Biochemist: The target is Fe2+ transport system protein A from Pleurocapsales: MLTQGFTVQYSPLDFLATKTQGVIMAIRNKDERVVKKLLAMGVHKGMHITLEQRFPSFLIKVGRTRIAIDRDIARSIKVRVIGK

The starting binder is a nanobody: QVQLVEYGGGSVQAGGYLRLSCVASGSSISSYVVGWYRQAPGKERELVASILINGTTVYADSVKGRFTISRDNAKNTVYLQMNSLKPEDTAVYYCAAHDLSDYDKEYWGQGTQVTVSS

Structure prediction before any mutation:
Amino acid sequence: MLTQGFTVQYSPLDFLATKTQGVIMAIRNKDERVVKKLLAMGVHKGMHITLEQRFPSFLIKVGRTRIAIDRDIARSIKVRVIGK
Amino acid sequence: QVQLVEYGGGSVQAGGYLRLSCVASGSSISSYVVGWYRQAPGKERELVASILINGTTVYADSVKGRFTISRDNAKNTVYLQMNSLKPEDTAVYYCAAHDLSDYDKEYWGQGTQVTVSS
Repeated sequence: MLTQGFTVQYSPLDFLATKTQGVIMAIRNKDERVVKKLLAMGVHKGMHITLEQRFPSFLIKVGRTRIAIDRDIARSIKVRVIGK
Repeated sequence: QVQLVEYGGGSVQAGGYLRLSCVASGSSISSYVVGWYRQAPGKERELVASILINGTTVYADSVKGRFTISRDNAKNTVYLQMNSLKPEDTAVYYCAAHDLSDYDKEYWGQGTQVTVSS
């Protein structure tokens, strides 16, 4: 699952600065309601994600949609960072 | 699991410098995504800098060009070199480690106070 990813630029979203771009590799949360809510909003594995803002909330762009989430939800999103 | 202890905080005048250390025990720090966070009184905790497992670094805009995160695997330590310090850098600084292979596991140090006076 993450074996190849240990050498790739993986991070929880909460450890990334604004303007960081990546691909969602996993959504990991013990609360299935969080996972289902993210999926319903179009936030799922394989989607491109940009972190646009960290305060007052995390603002992410996923595909063509901008979504505001809190830090606990941001921590659930594991991102492969795209290098420039 | 990993235990983290921060060192190097203190009081300095604006324009000064400090180096923080995050010393890990129990596991190799190189197995984790590691970040420095800070929290001033009455404010939200914010990311300062991160170093990913492959060594890629990430910086908040407010510190870019002034702070440098680095990792020394032989000493099991992550550093934050803070140059050109400003009063707005005053905060408790925390080291945090995230285990990508473990479900929602994050480890935090106790924090170290940094105070920058004008």

Structural biologist: All structures and binding outcomes here are computed and would need confirming by experiment.

Biochemist: The first step is Ala97Trp/Tyr103Lys, in the binder's CDR3 loop. Ala97 grazes target Phe15, while Tyr103 rests on target Arg28, Asn29 and Lys30. Does this weaken or strengthen binding?

Structural biologist: Neither; predicted binding is steady, so the starting design remains the parent sequence. Neither new residue holds a lasting contact, but binder His98 now meets target Arg75. Tyrosine's contacts appear dispensable, or their loss is offset.

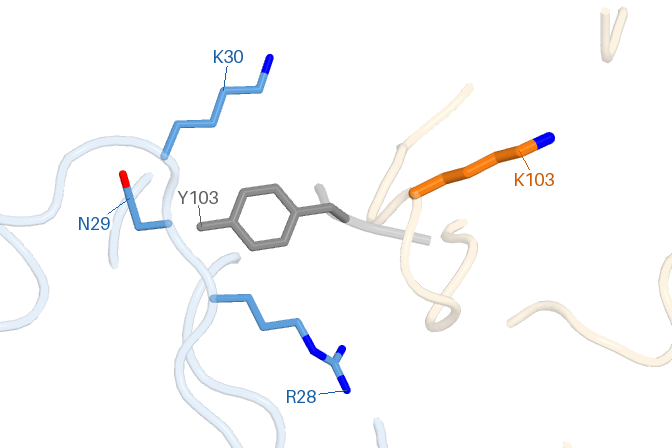
Tyr103Lys near target Arg28, Asn29 and Lys30, with the old side chain gray, the new one orange and target residues blue. In every panel, a dashed line is a polar contact in that particular model; some don't hold up in repeat predictions, and the text doesn't count them.

Biochemist: Ala96Trp/Tyr103Ser replaces that tyrosine and a CDR3 alanine lying against target Phe15. True or false: it would outperform the parent sequence.

Structural biologist: False; it is predicted to underperform badly, with no reliable bound arrangement. Tryptophan may crowd target Phe15, though the serine could contribute.

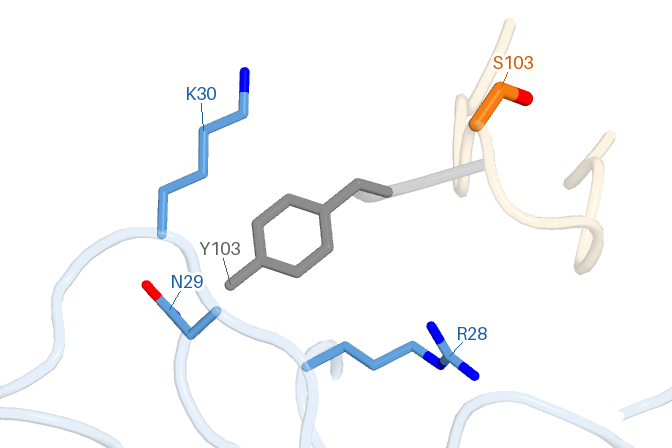
Tyr103Ser overlaid on the parent pose, with target Arg28, Asn29 and Lys30.

Biochemist: In CDR2, Val58 touches target Leu16 and Ala17. Is Val58Tyr an improvement or a regression?

Structural biologist: A large predicted regression, leaving the binder's placement uncertain. This largely nonpolar patch may have trouble accommodating tyrosine's hydroxyl, which adds length and needs a hydrogen-bond partner.

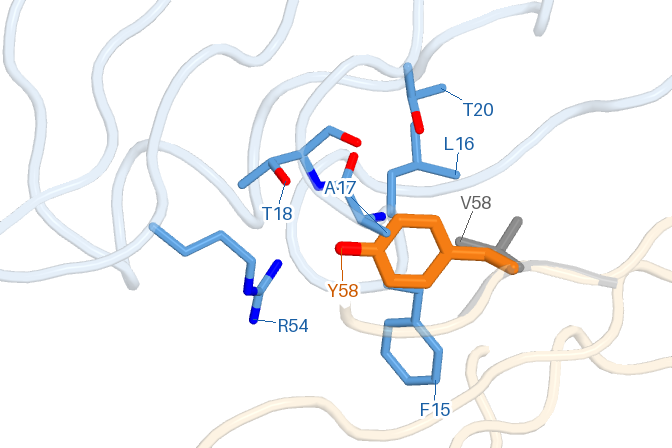
Val58Tyr overlaid on the parent pose, with target Leu16, Ala17 and Thr20.

Biochemist: Asp102Glu/Tyr103Phe changes CDR3 Asp102, which has no stable contact, and the tyrosine on target Arg28 to Lys30. My colleague thinks it binds more poorly. Is that true?

Structural biologist: No, it is predicted to bind more strongly and becomes the parent sequence. Neither new residue steadily touches the target. Elsewhere, binder Asn54 gains packing and a backbone hydrogen bond with target Val8, and binder His98 reaches target Arg75. The benefit may be indirect, and I cannot credit either mutation alone.

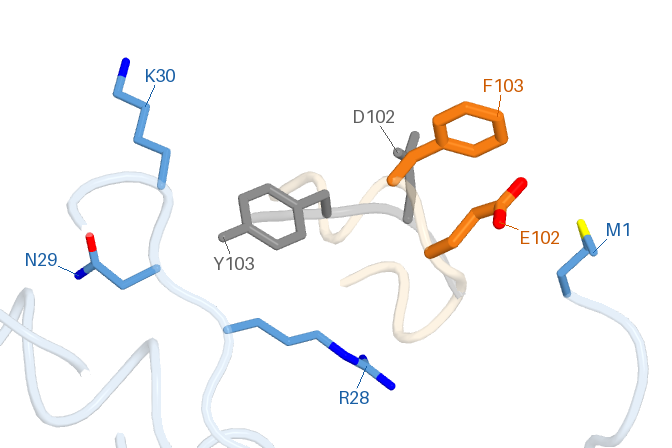
Asp102Glu/Tyr103Phe with target Met1, Arg28, Asn29 and Lys30.

Biochemist: CDR2 Ile53 now contacts target Val8, while CDR3 Asp104 touches target Arg28 and forms a salt bridge with Lys78. Would Ile53Trp/Asp104Ser be worth keeping?

Structural biologist: No, computed binding declines sharply, and no convincing complex emerges. Serine gives up the charge pairing, and tryptophan may be too bulky; either could be responsible.

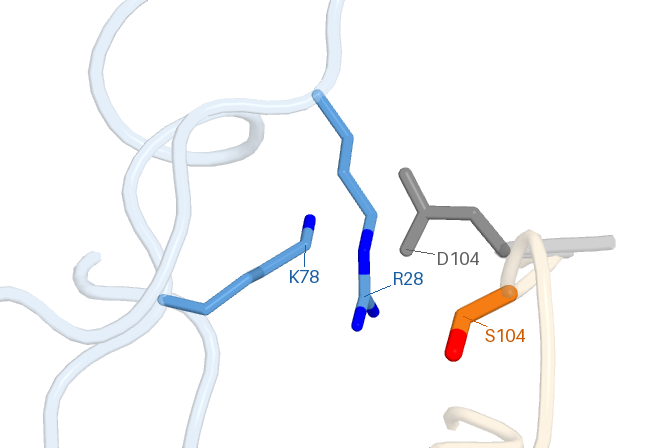
Asp104Ser overlaid on the parent pose, with target Arg28 and Lys78.

Biochemist: Ser50Tyr/Asp104Tyr replaces the same aspartate and CDR2 Ser50, which sits against target Phe15 and hydrogen-bonds to its backbone. Would you expect it to help engagement?

Structural biologist: No, I expect it to hinder engagement greatly. The binder docks differently, with its Tyr50 touching target Phe15 and hydrogen-bonding to Asp14, and its Tyr104 on target Gln9, Tyr10 and Ser11. Two large rings may not fit the original arrangement.

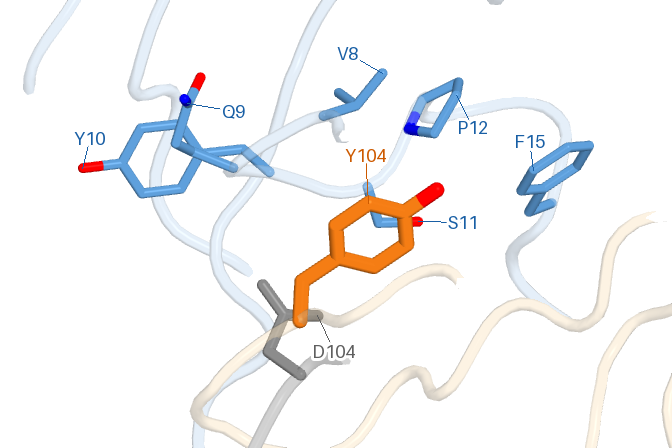
Asp104Tyr with target Gln9, Tyr10 and Ser11, the parent overlaid on the variant's pose.

Biochemist: CDR2 Leu52 contacts target Gln9, Ser11 and Val81. Does Leu52Ile/Asp104Met, which also replaces the aspartate paired with target Lys78, weaken or strengthen binding?

Structural biologist: It weakens predicted binding severely, with no dependable docking. Methionine cannot form the salt bridge, and isoleucine's branch near the backbone may fit poorly.

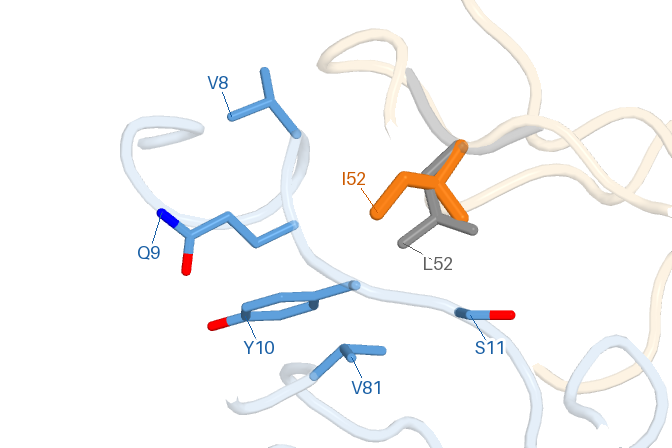
Leu52Ile overlaid on the parent pose, with target Gln9, Ser11 and Val81.

Biochemist: CDR1 Val33 nestles against target Pro12 and Phe15. True or false: Val33Thr would outperform the parent sequence.

Structural biologist: False; it is predicted to do far worse, and its placement is unresolved. Threonine is nearly valine's shape, so the likely problem is a hydroxyl replacing a methyl against two nonpolar rings.

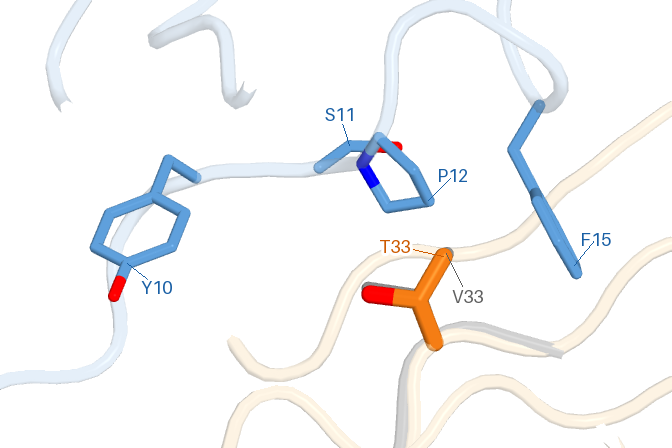
Val33Thr with target Pro12 and Phe15.

Biochemist: CDR2 Tyr59 brushes target Ala17. CDR3 Leu100 lies against target Tyr10 and Lys78, and its backbone hydrogen-bonds to target Arg28. Is Tyr59Leu/Leu100Gly an improvement or a regression?

Structural biologist: A predicted regression. The binder repositions, its Leu59 making no lasting contact and its Gly100 just skimming target Glu32, Val35, Lys36 and Leu39. Glycine may cost packing and loosen the loop, though its effect is not isolated.

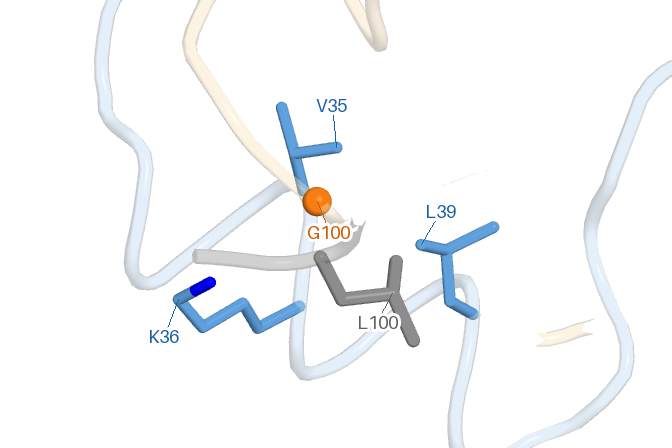
Leu100Gly with target Val35, Lys36 and Leu39, the parent overlaid on the variant's pose.

Biochemist: Leu100Ile/Asp104Tyr changes two CDR3 residues that both contact target Arg28 and Lys78. Does it bind more poorly, as my colleague suspects?

Structural biologist: Yes, much more poorly in the prediction, which finds no trustworthy pose. The lost negative charge is a plausible cause, as is altered branching at binder position 100.

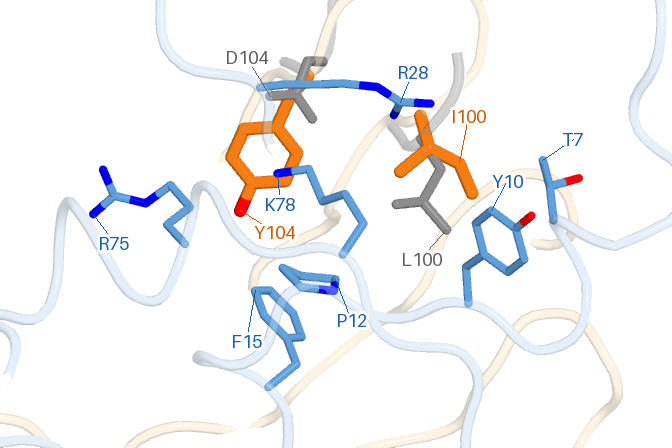
Leu100Ile/Asp104Tyr overlaid on the parent pose, with target Tyr10, Arg28 and Lys78.

Biochemist: Leu52Ile/Ala97Leu alters the CDR2 leucine on target Gln9, Ser11 and Val81, and the CDR3 alanine grazing target Phe15. Would it be worth adopting?

Structural biologist: No, modelled binding falls steeply, without a well-defined complex. Both variants carrying Ile52 fare badly, which suggests leucine's shape matters, but each has a second mutation.

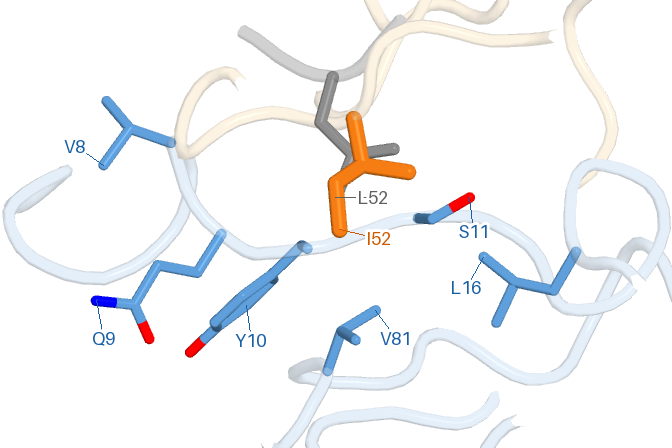
Leu52Ile overlaid on the parent pose, with target Gln9, Ser11, Leu16 and Val81.

Biochemist: In CDR3, Ala96 abuts target Phe15 and Ser101 lightly touches target Arg28. Would you expect Ala96Thr/Ser101His to help?

Structural biologist: No, it is predicted to hinder binding greatly, and the new contacts cannot be assigned. Even threonine may be too large beside target Phe15, although histidine could also interfere.

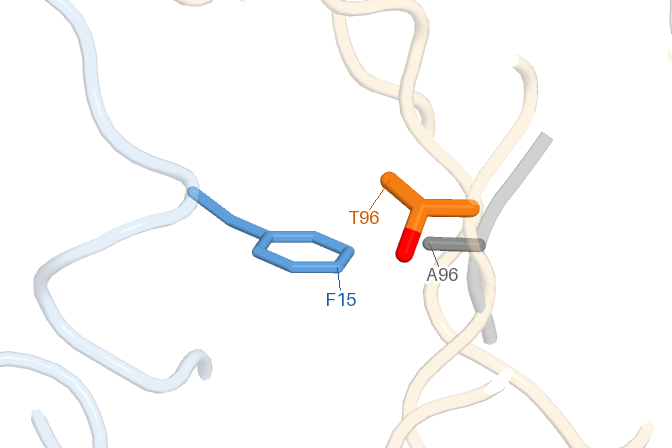
Ala96Thr with target Phe15.

Biochemist: Ala96Gly/Glu102Tyr changes that same alanine and CDR3 Glu102, which lacks a steady contact. Does binding weaken or strengthen?

Structural biologist: Neither; computed binding holds level, and the parent sequence stays. Binder Gly96 only grazes target Phe15, binder Tyr102 finds no stable partner, and binder Asn54 loses its backbone bond to target Val8. Position 96 seems to tolerate shrinking better than growing.

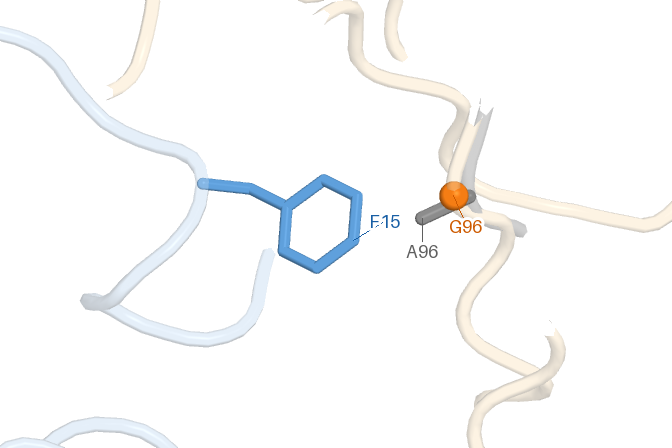
Ala96Gly with target Phe15.

Biochemist: CDR3 Glu106 forms a salt bridge with target Arg75 but lies near the like-charged target Asp14. Binder Ile53 touches target Val8. True or false: Ile53Trp/Glu106Lys would outperform the parent sequence.

Structural biologist: False; predicted binding is far worse, with no credible docking. Lysine might suit target Asp14 yet be repelled by the nearby arginines. The tryptophan, present in an earlier poor variant, is also suspect.

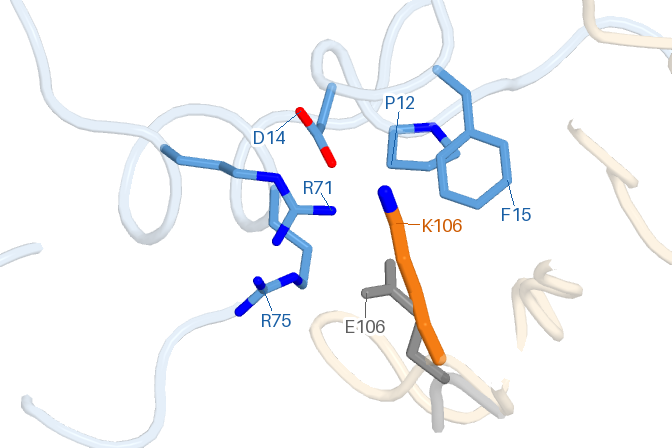
Glu106Lys overlaid on the parent pose, with target Asp14, Arg71 and Arg75.

Biochemist: Val58Phe/Asp104Glu replaces the CDR2 valine on target Leu16 and Ala17, and the CDR3 aspartate on target Arg28 and Lys78. Improvement or regression?

Structural biologist: A predicted improvement, and the new parent sequence. Phe58 keeps valine's contacts and extends to target Thr20, Val81 and Lys84. Glu104 instead touches target Asn29 and Arg75 and hydrogen-bonds to the Lys30 backbone. Binder Leu100 and Phe103 gain packing, while contacts with target Val8 and a salt bridge to target Lys19 are lost.

A ring without tyrosine's hydroxyl plausibly suits the nonpolar patch, while glutamate keeps its charge and reaches farther. Their contributions cannot be separated.

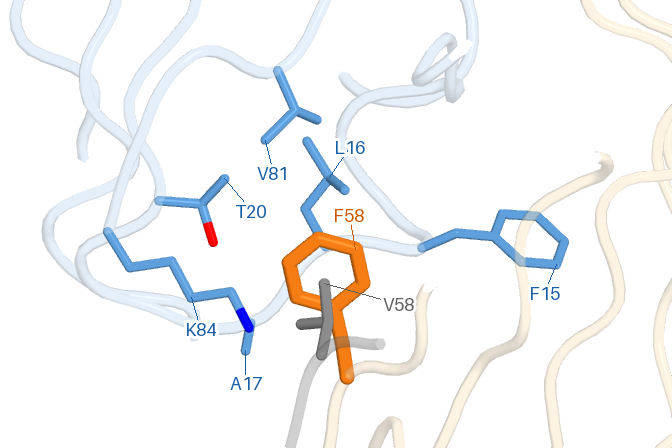
Val58Phe with target Leu16, Ala17, Thr20, Val81 and Lys84.

Biochemist: CDR2 Thr56 just reaches target Gln9, and CDR3 Glu102 now skims target Arg28 and Lys78. My colleague thinks Thr56Ile/Glu102Asp binds more poorly. Do you agree?

Structural biologist: Yes, the predicted loss is large. Ile56 settles against target Gln9, but Asp102 has no steady contact, and binder Val33, Glu44 and Leu52 lose their packing with target Pro12, Phe55 and Ser11, respectively. Those losses may outweigh the gain, though the local contacts do not explain them.

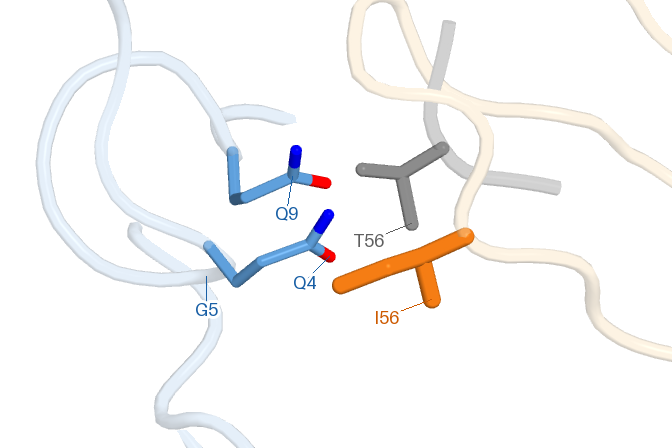
Thr56Ile with target Gln4, Gly5 and Gln9.

Biochemist: In CDR3, His98 lies against target Pro12 and Phe15 and hydrogen-bonds to Lys78, while Glu104 engages target Asn29, Lys30 and Arg75. Would His98Met/Glu104Tyr be worth keeping?

Structural biologist: No, computed binding drops heavily, leaving no clear pose. Methionine probably cannot reproduce histidine's combination of ring packing and hydrogen bonding, and tyrosine removes a negative charge from a basic region.

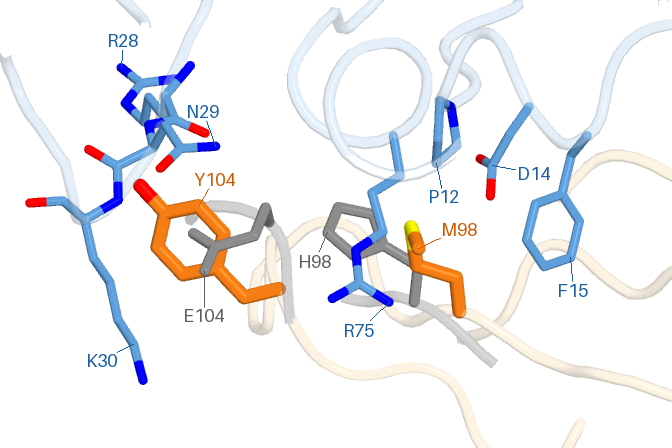
His98Met/Glu104Tyr with target Pro12, Phe15, Asn29, Lys30 and Arg75.

Biochemist: CDR3 Glu106, still near target Asp14, now touches target Phe15 and Arg75 and forms a salt bridge with Arg71. Would you expect Glu106Gln to help?

Structural biologist: Yes, it is predicted to help, and it joins the parent sequence. Gln106 keeps the packing and hydrogen-bonds to target Asp14. The salt bridge goes, as does binder Trp108's contact with target Arg71. Turning a repulsion into a hydrogen bond with a similarly sized amide apparently more than compensates.

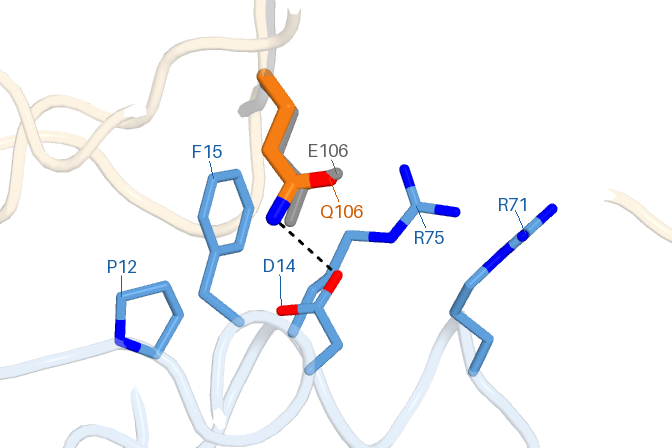
Glu106Gln with target Asp14, Phe15, Arg71 and Arg75.

Biochemist: CDR1 Val34 and CDR3 Ala96 each make only slight contact with target Phe15 now. Does Val34Leu/Ala96His weaken or strengthen binding?

Structural biologist: It greatly weakens predicted binding, and no reliable complex appears. Crowding would fit the other enlargements at binder position 96, although Leu34 could also disturb the nanobody's core.

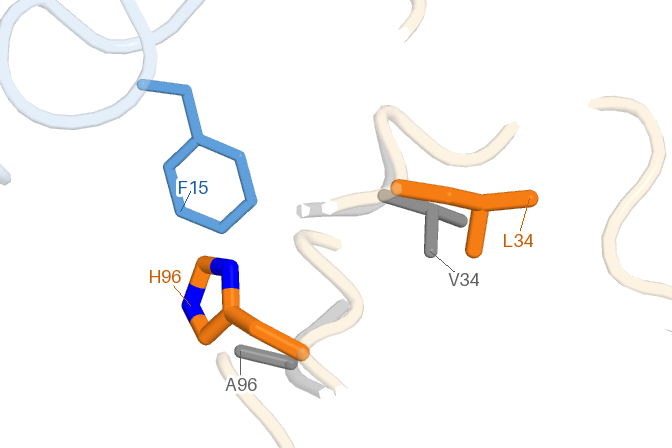
Val34Leu/Ala96His overlaid on the parent pose, with target Phe15.

Biochemist: Which design comes out best overall?

Structural biologist: The one carrying Val58Phe/Asp102Glu/Tyr103Phe/Asp104Glu/Glu106Gln. Its interface is confidently modelled, and it is predicted to bind far better than the start: QVQLVEYGGGSVQAGGYLRLSCVASGSSISSYVVGWYRQAPGKERELVASILINGTTFYADSVKGRFTISRDNAKNTVYLQMNSLKPEDTAVYYCAAHDLSEFEKQYWGQGTQVTVSS

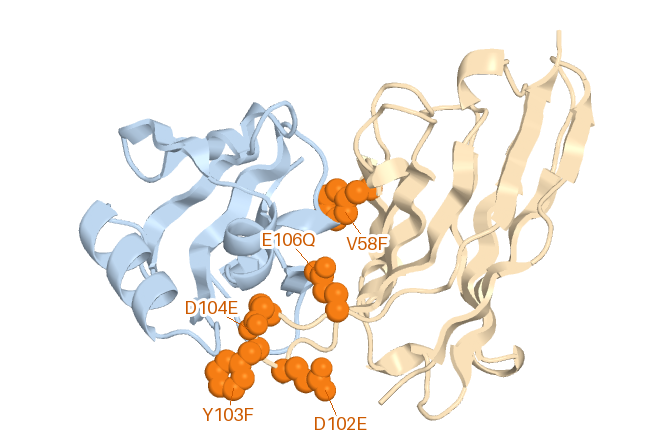
The final complex, with the target pale blue, the binder pale orange and side chains that differ from the start as orange spheres.

Biochemist: So what does this target want from a binder?

Structural biologist: The predictions favor a close fit around target Pro12 and Phe15: nonpolar Val33, the His98 ring and a small residue at binder position 96. Binder Tyr37, Leu47 and Ser50 also surround that phenylalanine, with Tyr37 and Ser50 hydrogen-bonding to the target backbone.

In CDR2, they favor Leu52 against target Gln9 and Ser11, and Phe58 across the patch around target Leu16 and Val81. In CDR3, they favor Leu100 on target Tyr10, Phe103 and acidic Glu104 along the basic target loop from Arg28 to Lys30, and neutral Gln106 beside target Asp14.

Single mutations argue against threonine at binder position 33 and tyrosine at 58, and for glutamine over glutamate at 106. Paired mutations suggest, less certainly, avoiding bulk at 50, 53 and 96, replacement of Leu52, His98 or Leu100, and loss of the negative charge at 104.